# Reading a Nanobody Interface, One Substitution at a Time

Target, thiol-disulfide isomerase: MVLFFSVSLLGCKSTSDNLSWKENLDEALKTAQLENKTVLVNFTGSDWCIWCKRLNEEVFSKPEFAEYAEKNLVLVKIDFPREKEQTQETKFYNQQLAAQYKIEGYPTIVLLRKDGSQLGVTGYQEGGATSYVQHLQSFK
Starting nanobody: QVQLVESGGGLVQAGGSLRLSCAASGSLSEYNSMGWYRQAPGKQRELVAAIFNNGNIGYADSVKGRFTLSRDNAKNTVYLQMNSLKPEDTAVYYCNVLLNRFYWGQGTQVTVSS

Co-folded model of the target and the binder:
């Protein structure tokens, strides 16, 4: 007697895999202007920053964030890795951008209006994706 | 906590040279980057040159070919050799490192007279 079990990957869904994270702020601002959206700039250390990894796992990878972002945000990732390769041009660009926005730590989330003016600055928050979306909305 | 000590600024005539030094309290191999920014009166602070954790060095376009960044790991020190100086290079020069955050020195004045 052979039992066949259909393997269903329950809970193995990430709508965040469909999110587009840009690496260039000027491109993101152009898109935000055309689509009437806010720009979220994530200054992060993807392969070393523990709080950056928690923010990604607890918020950015969740469907509640993806649904909000698809309608409301243009996403920009400005990464400062220690082991992952980047071109010299990207490293220099990212550091110049961090100086422009006076970034002192990671993660730092900068919200920009479509005209490039700063709407707010935040970082890691406990409470998960739904709470974080409400937190982002408070900067209106 | 990272402490940074800059030296080597001063007054120089156009076409001249200066060498800036920045000694760090920690090992250079621990930093994601180390380098120099500058801020002229009424301008935003701009990245001039940095050595990154992969050993590569980047320069602002305005200084390429004139400035050279180097390091001495034994002394935990980076150097900025500034040649062919121009009046537009006049600024306060800040040493900077990136570790878990950005750390800044207090700055050293460079003045290039015409």
């Amino acid at each position: 007697m052979v039992l066949f079990f259909s393997v269903s990957l329950l809970g193995c869904k990430s709508t965040s895999d469909n999110l587009s994270w840009k690496e260039n702020l000027d491109e993101a601002l152009k898109t935000a202007q055309l689509e009437n959206k806010t720009v979220l700039v994530n200054f992060t250390g993807s392969d070393w920053c523990i709080w950056c990894k928690r923010l990604n796992e607890e918020v950015f990878s969740k469907p509640e964030f993806a649904e909000y972002a698809e309608k409301n945000l243009v996403l920009v990732k400005i990464d400062f890795p220690r082991e992952k390769e980047q071109t010299q041009e990207t490293k220099f660009y990212n550091q110049q951008l961090a100086a422009q926005y006076k970034i002192e730590g990671y993660p730092t989330i900068v919200l920009l209006r479509k005209d490039g003016s700063q709407l707010g600055v935040t970082g890691y928050q406990e409470g998960g994706a739904t709470s974080y979306v409400q937190h982002l909305q408070s900067f209106k | 906590q990272v402490q940074l000590v800059e030296s080597g600024g001063g007054l120089v005539q156009a076409g001249g040279s200066l060498r800036l030094s920045c000694a760090a309290s920690g090992s250079l191999s621990e930093y994601n980057s180390m380098g120099w920014y500058r801020q002229a009166p009424g301008k935003q602070r701009e990245l001039v040159a940095a050595i990154f954790n992969n050993g590569n060095i980047g320069y602002a376009d305005s200084v390429k070919g004139r400035f050279t960044l180097s390091r001495d790991n034994a002394k935990n020190t980076v150097y900025l050799q500034m040649n062919s100086l121009k009046p537009e290079d006049t600024a306060v020069y800040y040493c900077n490192v990136l570790l878990n955050r950005f750390y800044w020195g207090q700055g050293t004045q460079v003045t290039v007279s015409s």

The target belongs to a family of enzymes that make, break and rearrange disulfide bonds. Every structure here is a computer model, and every verdict on binding is derived from scores of those modelled interfaces, not from an experiment. Whether any of these designs binds in reality is unknown. Residues are numbered sequentially along each chain, so nanobody positions may differ from the usual antibody schemes.

The modelled site combines a helical surface with neighbouring loops. The helical part offers Gln88, Lys91, Phe92, Gln95, Ala98 and Ala99: a mixture of greasy patches, amides and one positive charge. The loops add Trp48, Phe80, Arg82, Glu83, Ile103, Glu104 and Tyr106.

In the starting nanobody, Phe52 in CDR2 covers Lys91, Phe92 and Gln95. In CDR3, Leu98 rests against Phe80 and Tyr106, while Phe102 covers Ala98 and Ile103. Ser33 in CDR1 and the framework residue Tyr37 both hydrogen-bond to Gln95. This nanobody is the first baseline; whenever a design is predicted to do better, it becomes the next one.

## 1. p.Gly58Ile

What happens when the glycine at position 58, in CDR2, becomes a bulky isoleucine?

Prediction: the substitution is damaging, and the baseline stays. Gly58 has only slight contact with target residues Gln88 and Phe92. The model does not place Ile58 reliably. A likely reason is size: a branched side chain may not fit where glycine has none.

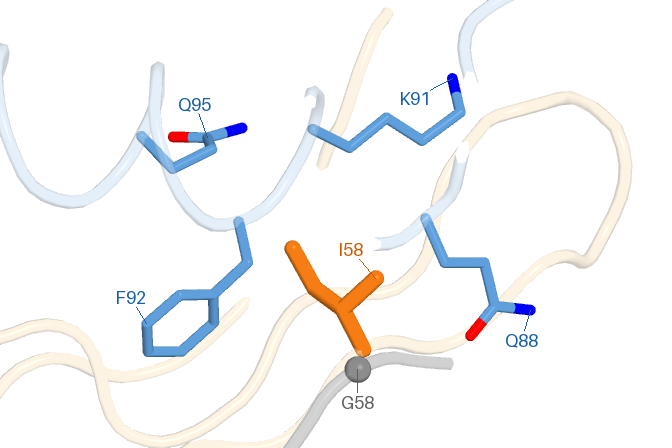
Close-up of p.Gly58Ile near target residues Gln88, Lys91, Phe92 and Gln95, with the old side chain in gray, the new one in orange and the target in blue. In every panel, a dashed line is a polar contact in that particular model; some don't hold up in repeat predictions, and the text doesn't count them.

## 2. p.Asn56Asp

Asn56, also in CDR2, sits at the edge of the site near Gln88. Does it matter if its neutral amide becomes a negative acid?

Prediction: binding is improved, and p.Asn56Asp is carried forward. The contacts at position 56 hardly explain this, since both side chains only graze Gln88. Nearby, the nanobody's Asn54 gains a hydrogen bond to Lys91. The new negative charge may also be welcome close to that positive lysine.

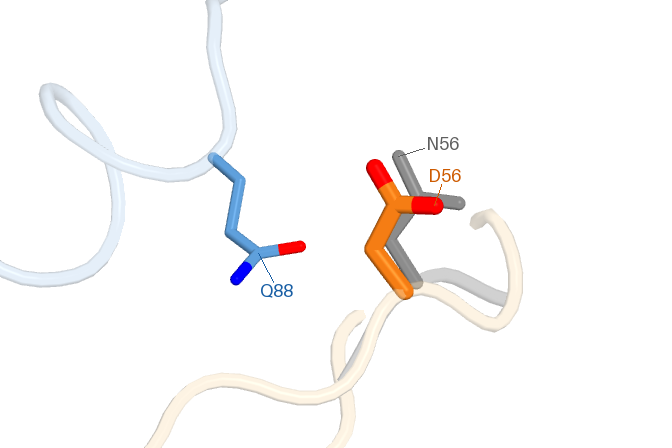
Close-up of p.Asn56Asp beside target residue Gln88.

## 3. p.Phe52Tyr with p.Phe102Leu

Two aromatic residues change together: Phe52 in CDR2 gains a hydroxyl, and Phe102 in CDR3 becomes a smaller leucine. Can the interface absorb both?

Prediction: the pair is severely damaging, so the baseline is kept. Phe52 had covered Lys91, Phe92 and Gln95, and Phe102 had covered Ala98 and Ile103. Neither replacement is placed with confidence. Added polarity at one position and lost bulk at the other could each hurt, but the two effects cannot be separated here.

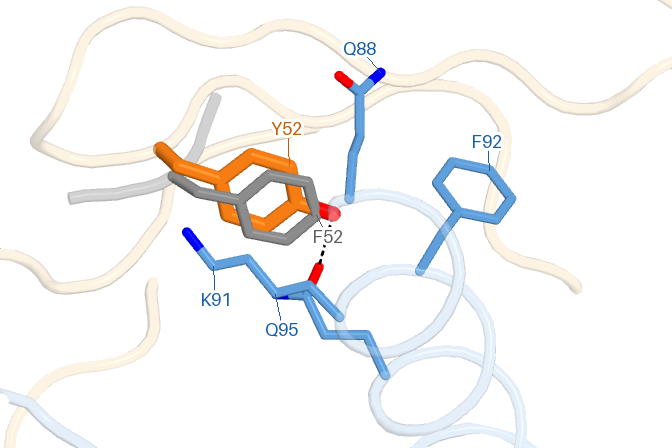
Close-up of p.Phe52Tyr, with target residues Gln88, Lys91, Phe92 and Gln95.

## 4. p.Ser33Asp with p.Arg101Lys

In CDR1, Ser33 becomes a charged aspartate; in CDR3, Arg101 becomes lysine, also positive. How does the pair fare?

Prediction: this design binds more tightly than the baseline and replaces it. Asp33 keeps the hydrogen bond to Gln95 that Ser33 made. Arg101 had brushed Glu104 and Tyr106, and Lys101 touches only Glu104, also lightly. Elsewhere, Tyr31 now rests on Arg82 and Leu98 on Gln95, while Asn32 and Asn53 lose hydrogen bonds to the target's backbone and Phe52 loses Gln95. With gains and losses mixed, the contacts do not settle the cause. Both new side chains can at least keep the polar role of the old ones.

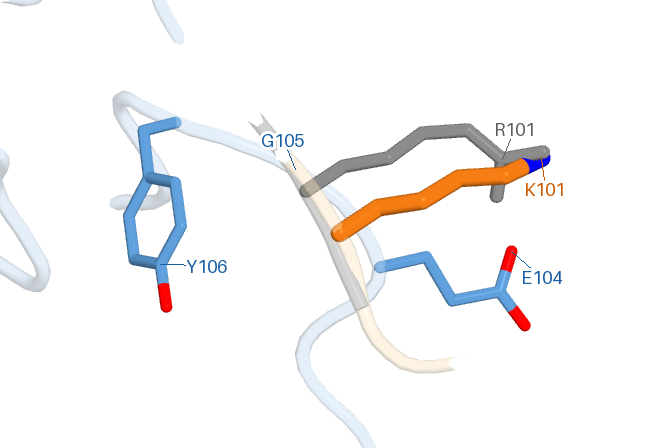
Close-up of p.Arg101Lys near target residues Glu104, Gly105 and Tyr106.

## 5. p.Ile57Phe, p.Tyr59Trp and p.Leu98Arg

Two CDR2 positions receive larger aromatic side chains, while Leu98 in CDR3 becomes a long, charged arginine. Is the combination acceptable?

Prediction: it is strongly damaging, and the baseline does not change. The backbone of residue 57 loses its hydrogen bond to Gln88, leaving Phe57 in slight contact. Position 59 grazes Phe92 before and after. Leu98 had rested on Phe80 and Gln95; Arg98 keeps only Phe80. Phe102 gains contacts with Phe80 and Glu104, yet Tyr31 loses Arg82. A charge in place of a greasy side chain beside Phe80 is a plausible problem, though the three substitutions were not tested apart.

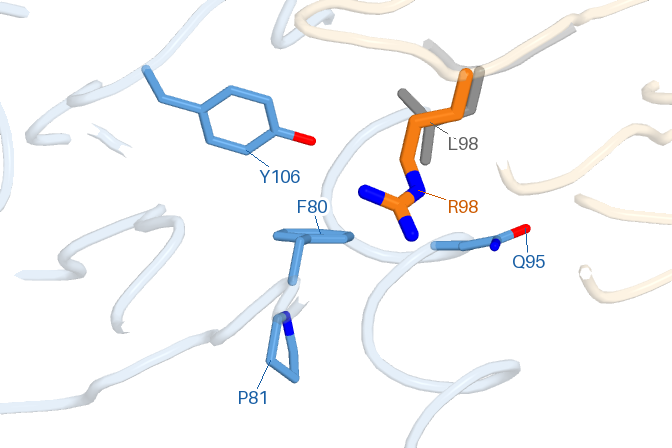
Close-up of p.Leu98Arg, with target residues Phe80, Pro81, Gln95 and Tyr106.

## 6. p.Leu98Phe

The same CDR3 position now changes alone, from leucine to phenylalanine. Does an aromatic ring suit it?

Prediction: the modelled interface improves, and p.Leu98Phe joins the baseline. Phe98 keeps the contacts with Phe80 and Gln95 and adds Ala98 of the target. Its neighbour Asn100 also comes to rest against Tyr106. The larger, still greasy side chain probably covers more of the apolar surface.

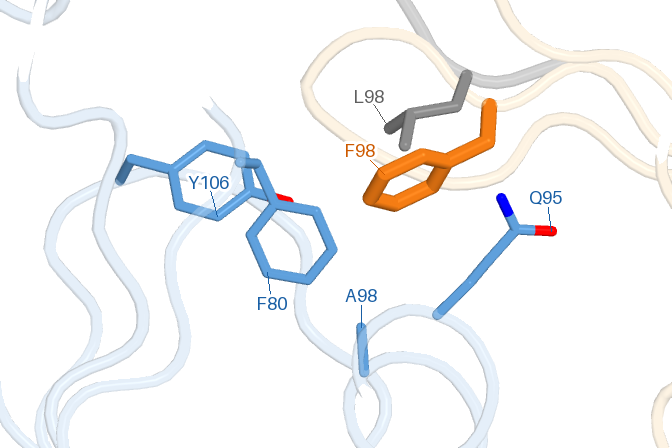
Close-up of p.Leu98Phe among target residues Phe80, Gln95, Ala98 and Tyr106.

## 7. p.Tyr31Asn, p.Asn54Phe and p.Gly58Ser

Here CDR1 loses an aromatic residue, while CDR2 gains one at position 54 and a small hydroxyl at position 58. What is the net effect?

Prediction: binding is greatly reduced, and the baseline stands. Tyr31 had covered Arg82 and hydrogen-bonded to Glu83; Asn31 holds no lasting contact. Asn54 had hydrogen-bonded to Lys91, and Phe54, which cannot do so through its side chain, holds nothing steadily. Ser58 does settle against Phe92, but Tyr37 and Leu47 both lose contacts with Gln95. The lost polar and aromatic contacts fit the result, without showing which substitution matters most.

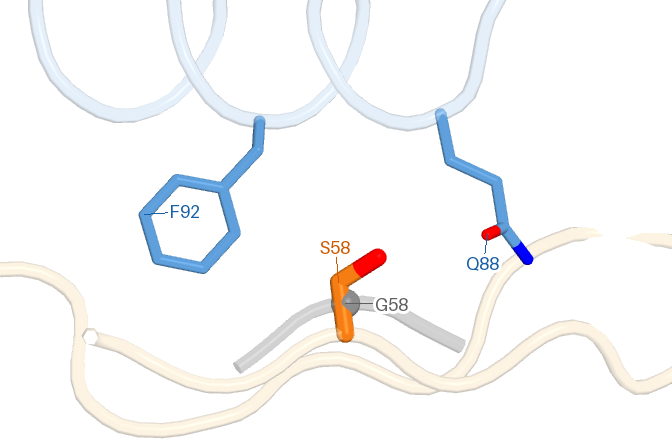
Close-up of p.Gly58Ser beside target residues Gln88 and Phe92.

## 8. p.Tyr31Met, p.Phe98Tyr and p.Phe102Met

Two aromatic residues become flexible methionines, and Phe98 gains a hydroxyl. Does the site still hold together?

Prediction: this design is much weaker than the baseline, which remains in place. Before the change, Tyr31 engages Arg82 and Glu83, Phe98 covers Phe80, Gln95 and Ala98, and Phe102 covers Gln95, Ala98 and Ala99. Afterwards, none of the three new side chains has a trustworthy position. Losing two aromatic rings may contribute, but the shares cannot be divided.

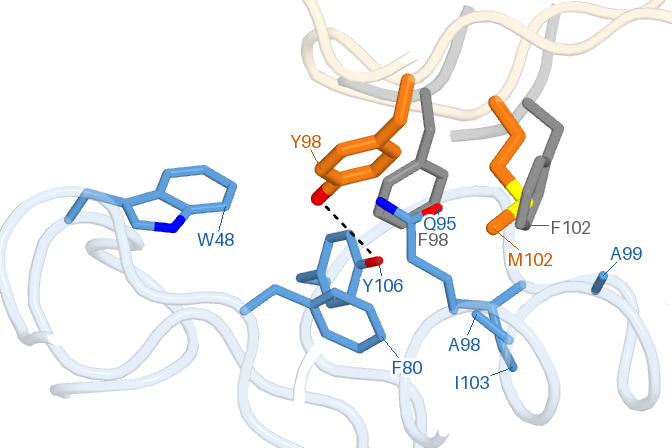
Close-up of p.Phe98Tyr and p.Phe102Met, with target residues Trp48, Phe80, Gln95, Ala98, Ala99, Ile103 and Tyr106.

## 9. p.Tyr31Phe, p.Phe98Leu and p.Lys101Glu

Tyr31 loses only its hydroxyl, Phe98 returns to leucine, and Lys101 reverses its charge. How costly is the set?

Prediction: it impairs binding badly, and the baseline is retained. Phe31 still rests on Arg82 but loses the hydrogen bond to Glu83. Leu98 keeps Phe80 alone. Lys101 had lain against Glu104, which Glu101 merely grazes. Further away, Tyr37 loses its hydrogen bond to Gln95, Asp56 its salt bridge with Lys91, and Asn100 its contact with Tyr106. Placing a negative charge near Glu104 is probably unfavourable, but it is one change among three.

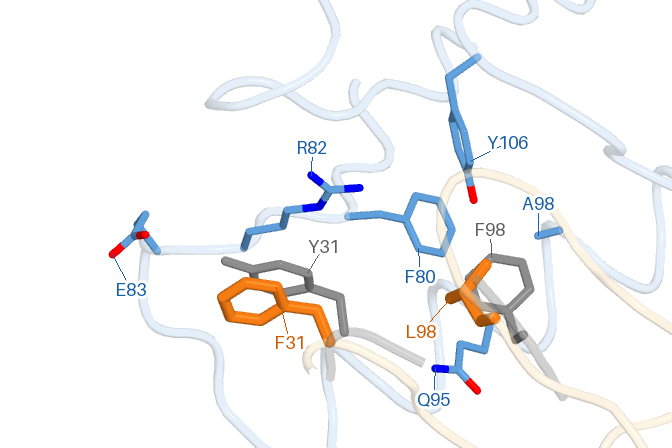
Close-up of p.Phe98Leu and p.Tyr31Phe near target residues Phe80, Arg82, Glu83, Gln95, Ala98 and Tyr106.

## 10. p.Asn100Pro

Asn100, in CDR3, lies against Trp48 and Tyr106. Is a rigid, apolar proline a good exchange for its amide?

Prediction: the substitution is advantageous, and the baseline now carries Pro100. Proline keeps both aromatic neighbours, adds Phe80, and makes a hydrogen bond to Tyr106 through its own backbone. In return, Asp56 loses its salt bridge with Lys91 and Lys101 its contact with Glu104. An apolar ring plausibly suits this aromatic patch better than an amide does.

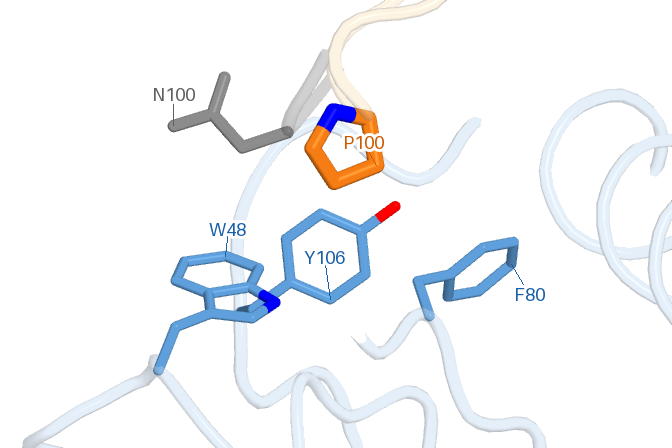
Close-up of p.Asn100Pro, with target residues Trp48, Phe80 and Tyr106.

## 11. p.Lys101Arg

Lys101 no longer has a steady partner on the target. Does arginine do any better?

Prediction: binding is essentially unchanged, so the baseline stays as it is. Arg101 makes only a glancing contact with Glu104. The two side chains carry the same positive charge, which may be why the exchange is neutral.

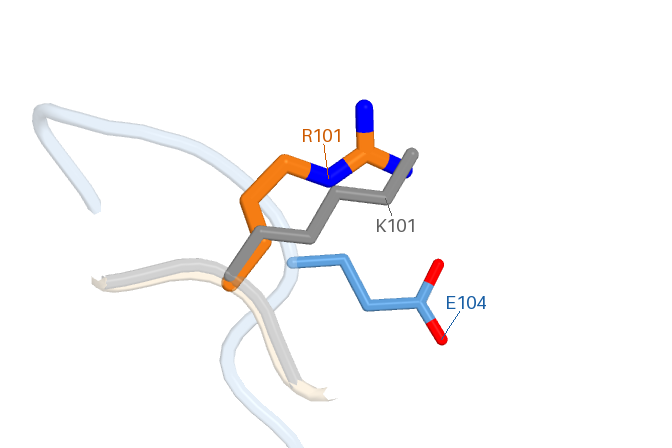
Close-up of p.Lys101Arg beside target residue Glu104.

## 12. p.Asn54Asp

Asn54 now touches Lys91 only lightly. Would a negative charge in CDR2 make more of that lysine?

Prediction: the substitution is tolerated, with no real change, and is not carried forward. Asp54 forms a salt bridge with Lys91, and Asp56 regains one too. However, Asp54 also lies close to Glu85, another negative charge. Attraction and repulsion may roughly cancel.

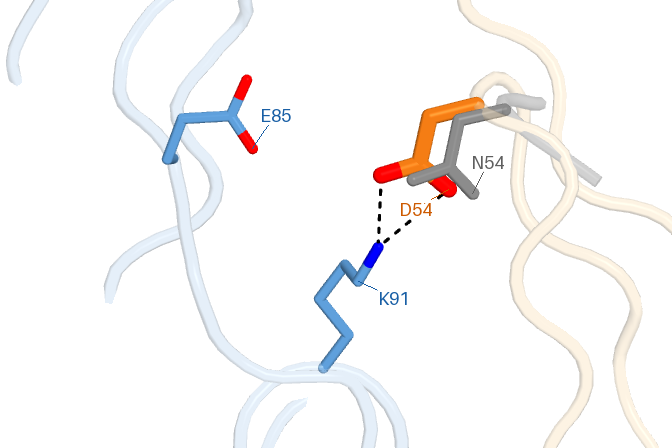
Close-up of p.Asn54Asp between target residues Glu85 and Lys91.

## 13. p.Phe98Trp

If phenylalanine serves at position 98, does the still larger tryptophan serve too?

Prediction: no, the interface deteriorates sharply, and Phe98 is kept. Trp98 stays on Phe80 and reaches Tyr106 but gives up Gln95. Meanwhile Pro100 loses Phe80 and both of its interactions with Tyr106. The bigger side chain may be crowding out its neighbour.

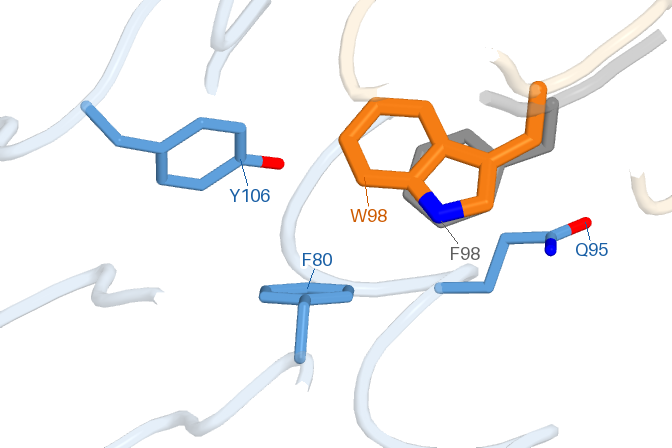
Close-up of p.Phe98Trp, with target residues Phe80, Gln95 and Tyr106.

## 14. p.Phe98Gly with p.Phe102Arg

Now one CDR3 aromatic is removed outright and another becomes a charged arginine. Can polar contacts make up for them?

Prediction: the pair is heavily damaging, and the baseline holds. Gly98 has no lasting contact. Arg102 hydrogen-bonds to Gln95 and lies against Glu104, but the cover over Ala98 and Ala99 is gone. The whole binding pose shifts, and Tyr31, Phe52 and Pro100 each lose a contact. Loss of greasy surface is the likely theme, shared between both changes.

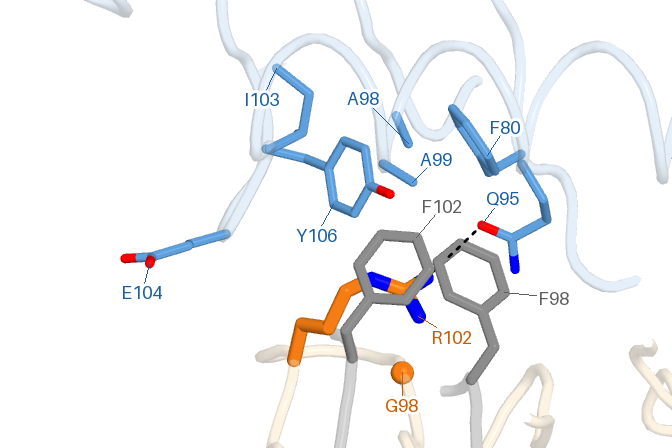
Close-up of p.Phe102Arg and p.Phe98Gly near target residues Phe80, Gln95, Ala98, Ala99, Ile103, Glu104 and Tyr106.

## 15. p.Phe98Tyr

This substitution appeared earlier in a group. What does the added hydroxyl do alone?

Prediction: binding is reduced, though less drastically than with tryptophan, and the baseline remains. Tyr98 keeps Phe80 and Gln95 and gains a hydrogen bond to Tyr106. Pro100, however, loses Phe80 and its backbone hydrogen bond to Tyr106. The new polar contact apparently does not repay that loss.

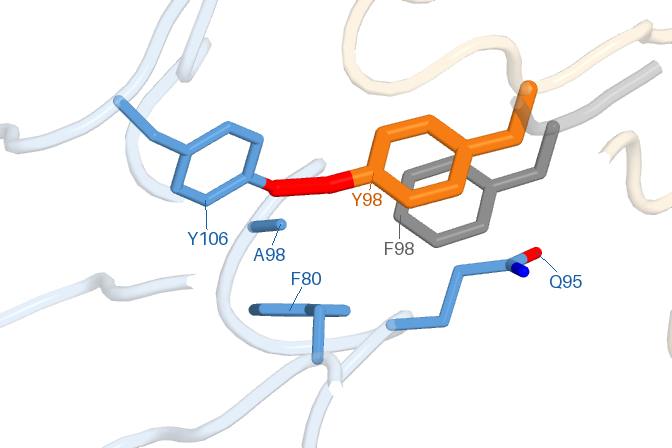
Close-up of p.Phe98Tyr among target residues Phe80, Gln95, Ala98 and Tyr106.

## 16. p.Asn32Arg, p.Asp56Glu and p.Leu99Asp

Asn32 in CDR1 becomes positive, Asp56 in CDR2 grows longer, and Leu99 in CDR3 becomes negative. Does the trio help?

Prediction: this design binds more tightly, and all three substitutions enter the baseline. The contacts do not explain why. Positions 32 and 99 have no steady partner before or after, and Glu56 swaps a firmer contact with Gln88 for light touches on Gln86, Gln88 and Lys91. Glu56 does preserve the negative charge near Lys91, but no single change can be credited.

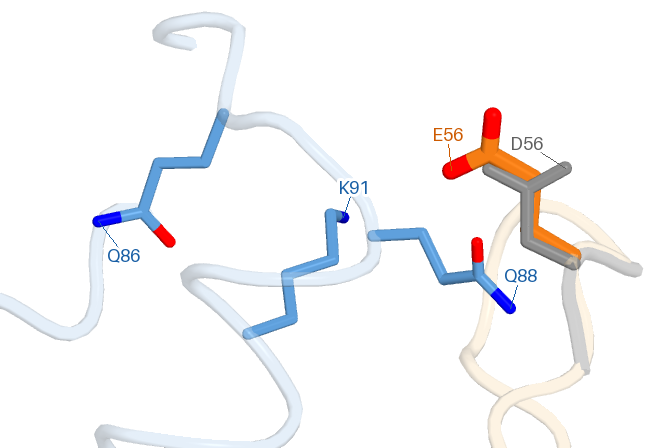
Close-up of p.Asp56Glu, with target residues Gln86, Gln88 and Lys91.

## The final design

The last baseline is the best design overall, and it is predicted to bind far more tightly than the starting nanobody. It carries Arg32, Asp33, Glu56, Phe98, Asp99, Pro100 and Lys101.

Final nanobody: QVQLVESGGGLVQAGGSLRLSCAASGSLSEYRDMGWYRQAPGKQRELVAAIFNNGEIGYADSVKGRFTLSRDNAKNTVYLQMNSLKPEDTAVYYCNVFDPKFYWGQGTQVTVSS

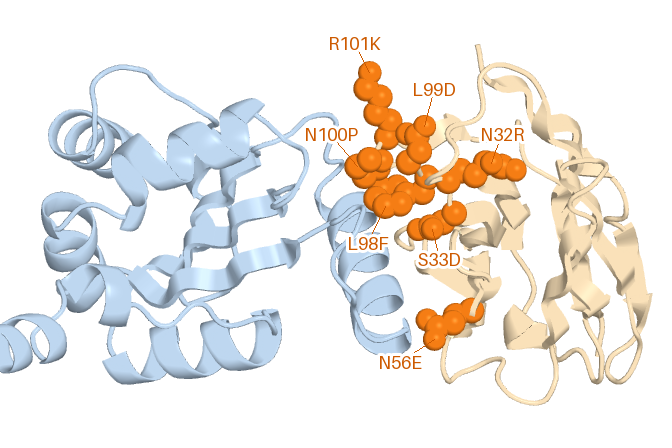
The whole final complex, with the target in pale blue, the nanobody in pale orange, and the side chains that differ from the start shown as orange spheres.

## What this target wants from a binder

The predictions favor a greasy, well-fitted CDR3. Position 98 is the clearest lesson: phenylalanine outperforms leucine, tyrosine and tryptophan in single comparisons, and designs with arginine or glycine there also fail, though alongside other changes. Proline at 100 suits the surface formed by Trp48, Phe80 and Tyr106. Phenylalanine at 102 covers Gln95, Ala98 and Ala99; leucine, methionine and arginine appear there only in failing groups, so its importance is likely but not isolated.

The same caution applies to Phe52, which covers Lys91 and Phe92, and to Tyr31, which rests on Arg82. Keeping both aromatic is the safer choice. Around Gln95, polar partners fit well: Asp33 and Tyr37 both hydrogen-bond to it.

Near Lys91, an acid at position 56 is favored: aspartate beats asparagine alone, and glutamate appears in a successful group. A further acid at 54 adds nothing, perhaps because Glu85 is close. Position 58 is best left as glycine, since isoleucine is harmful alone and serine occurs only in a failing group. At 101, lysine and arginine are equivalent, while glutamate, facing Glu104, is best avoided, though it was seen only in company. Why Arg32 and Asp99 accompany a better prediction remains open.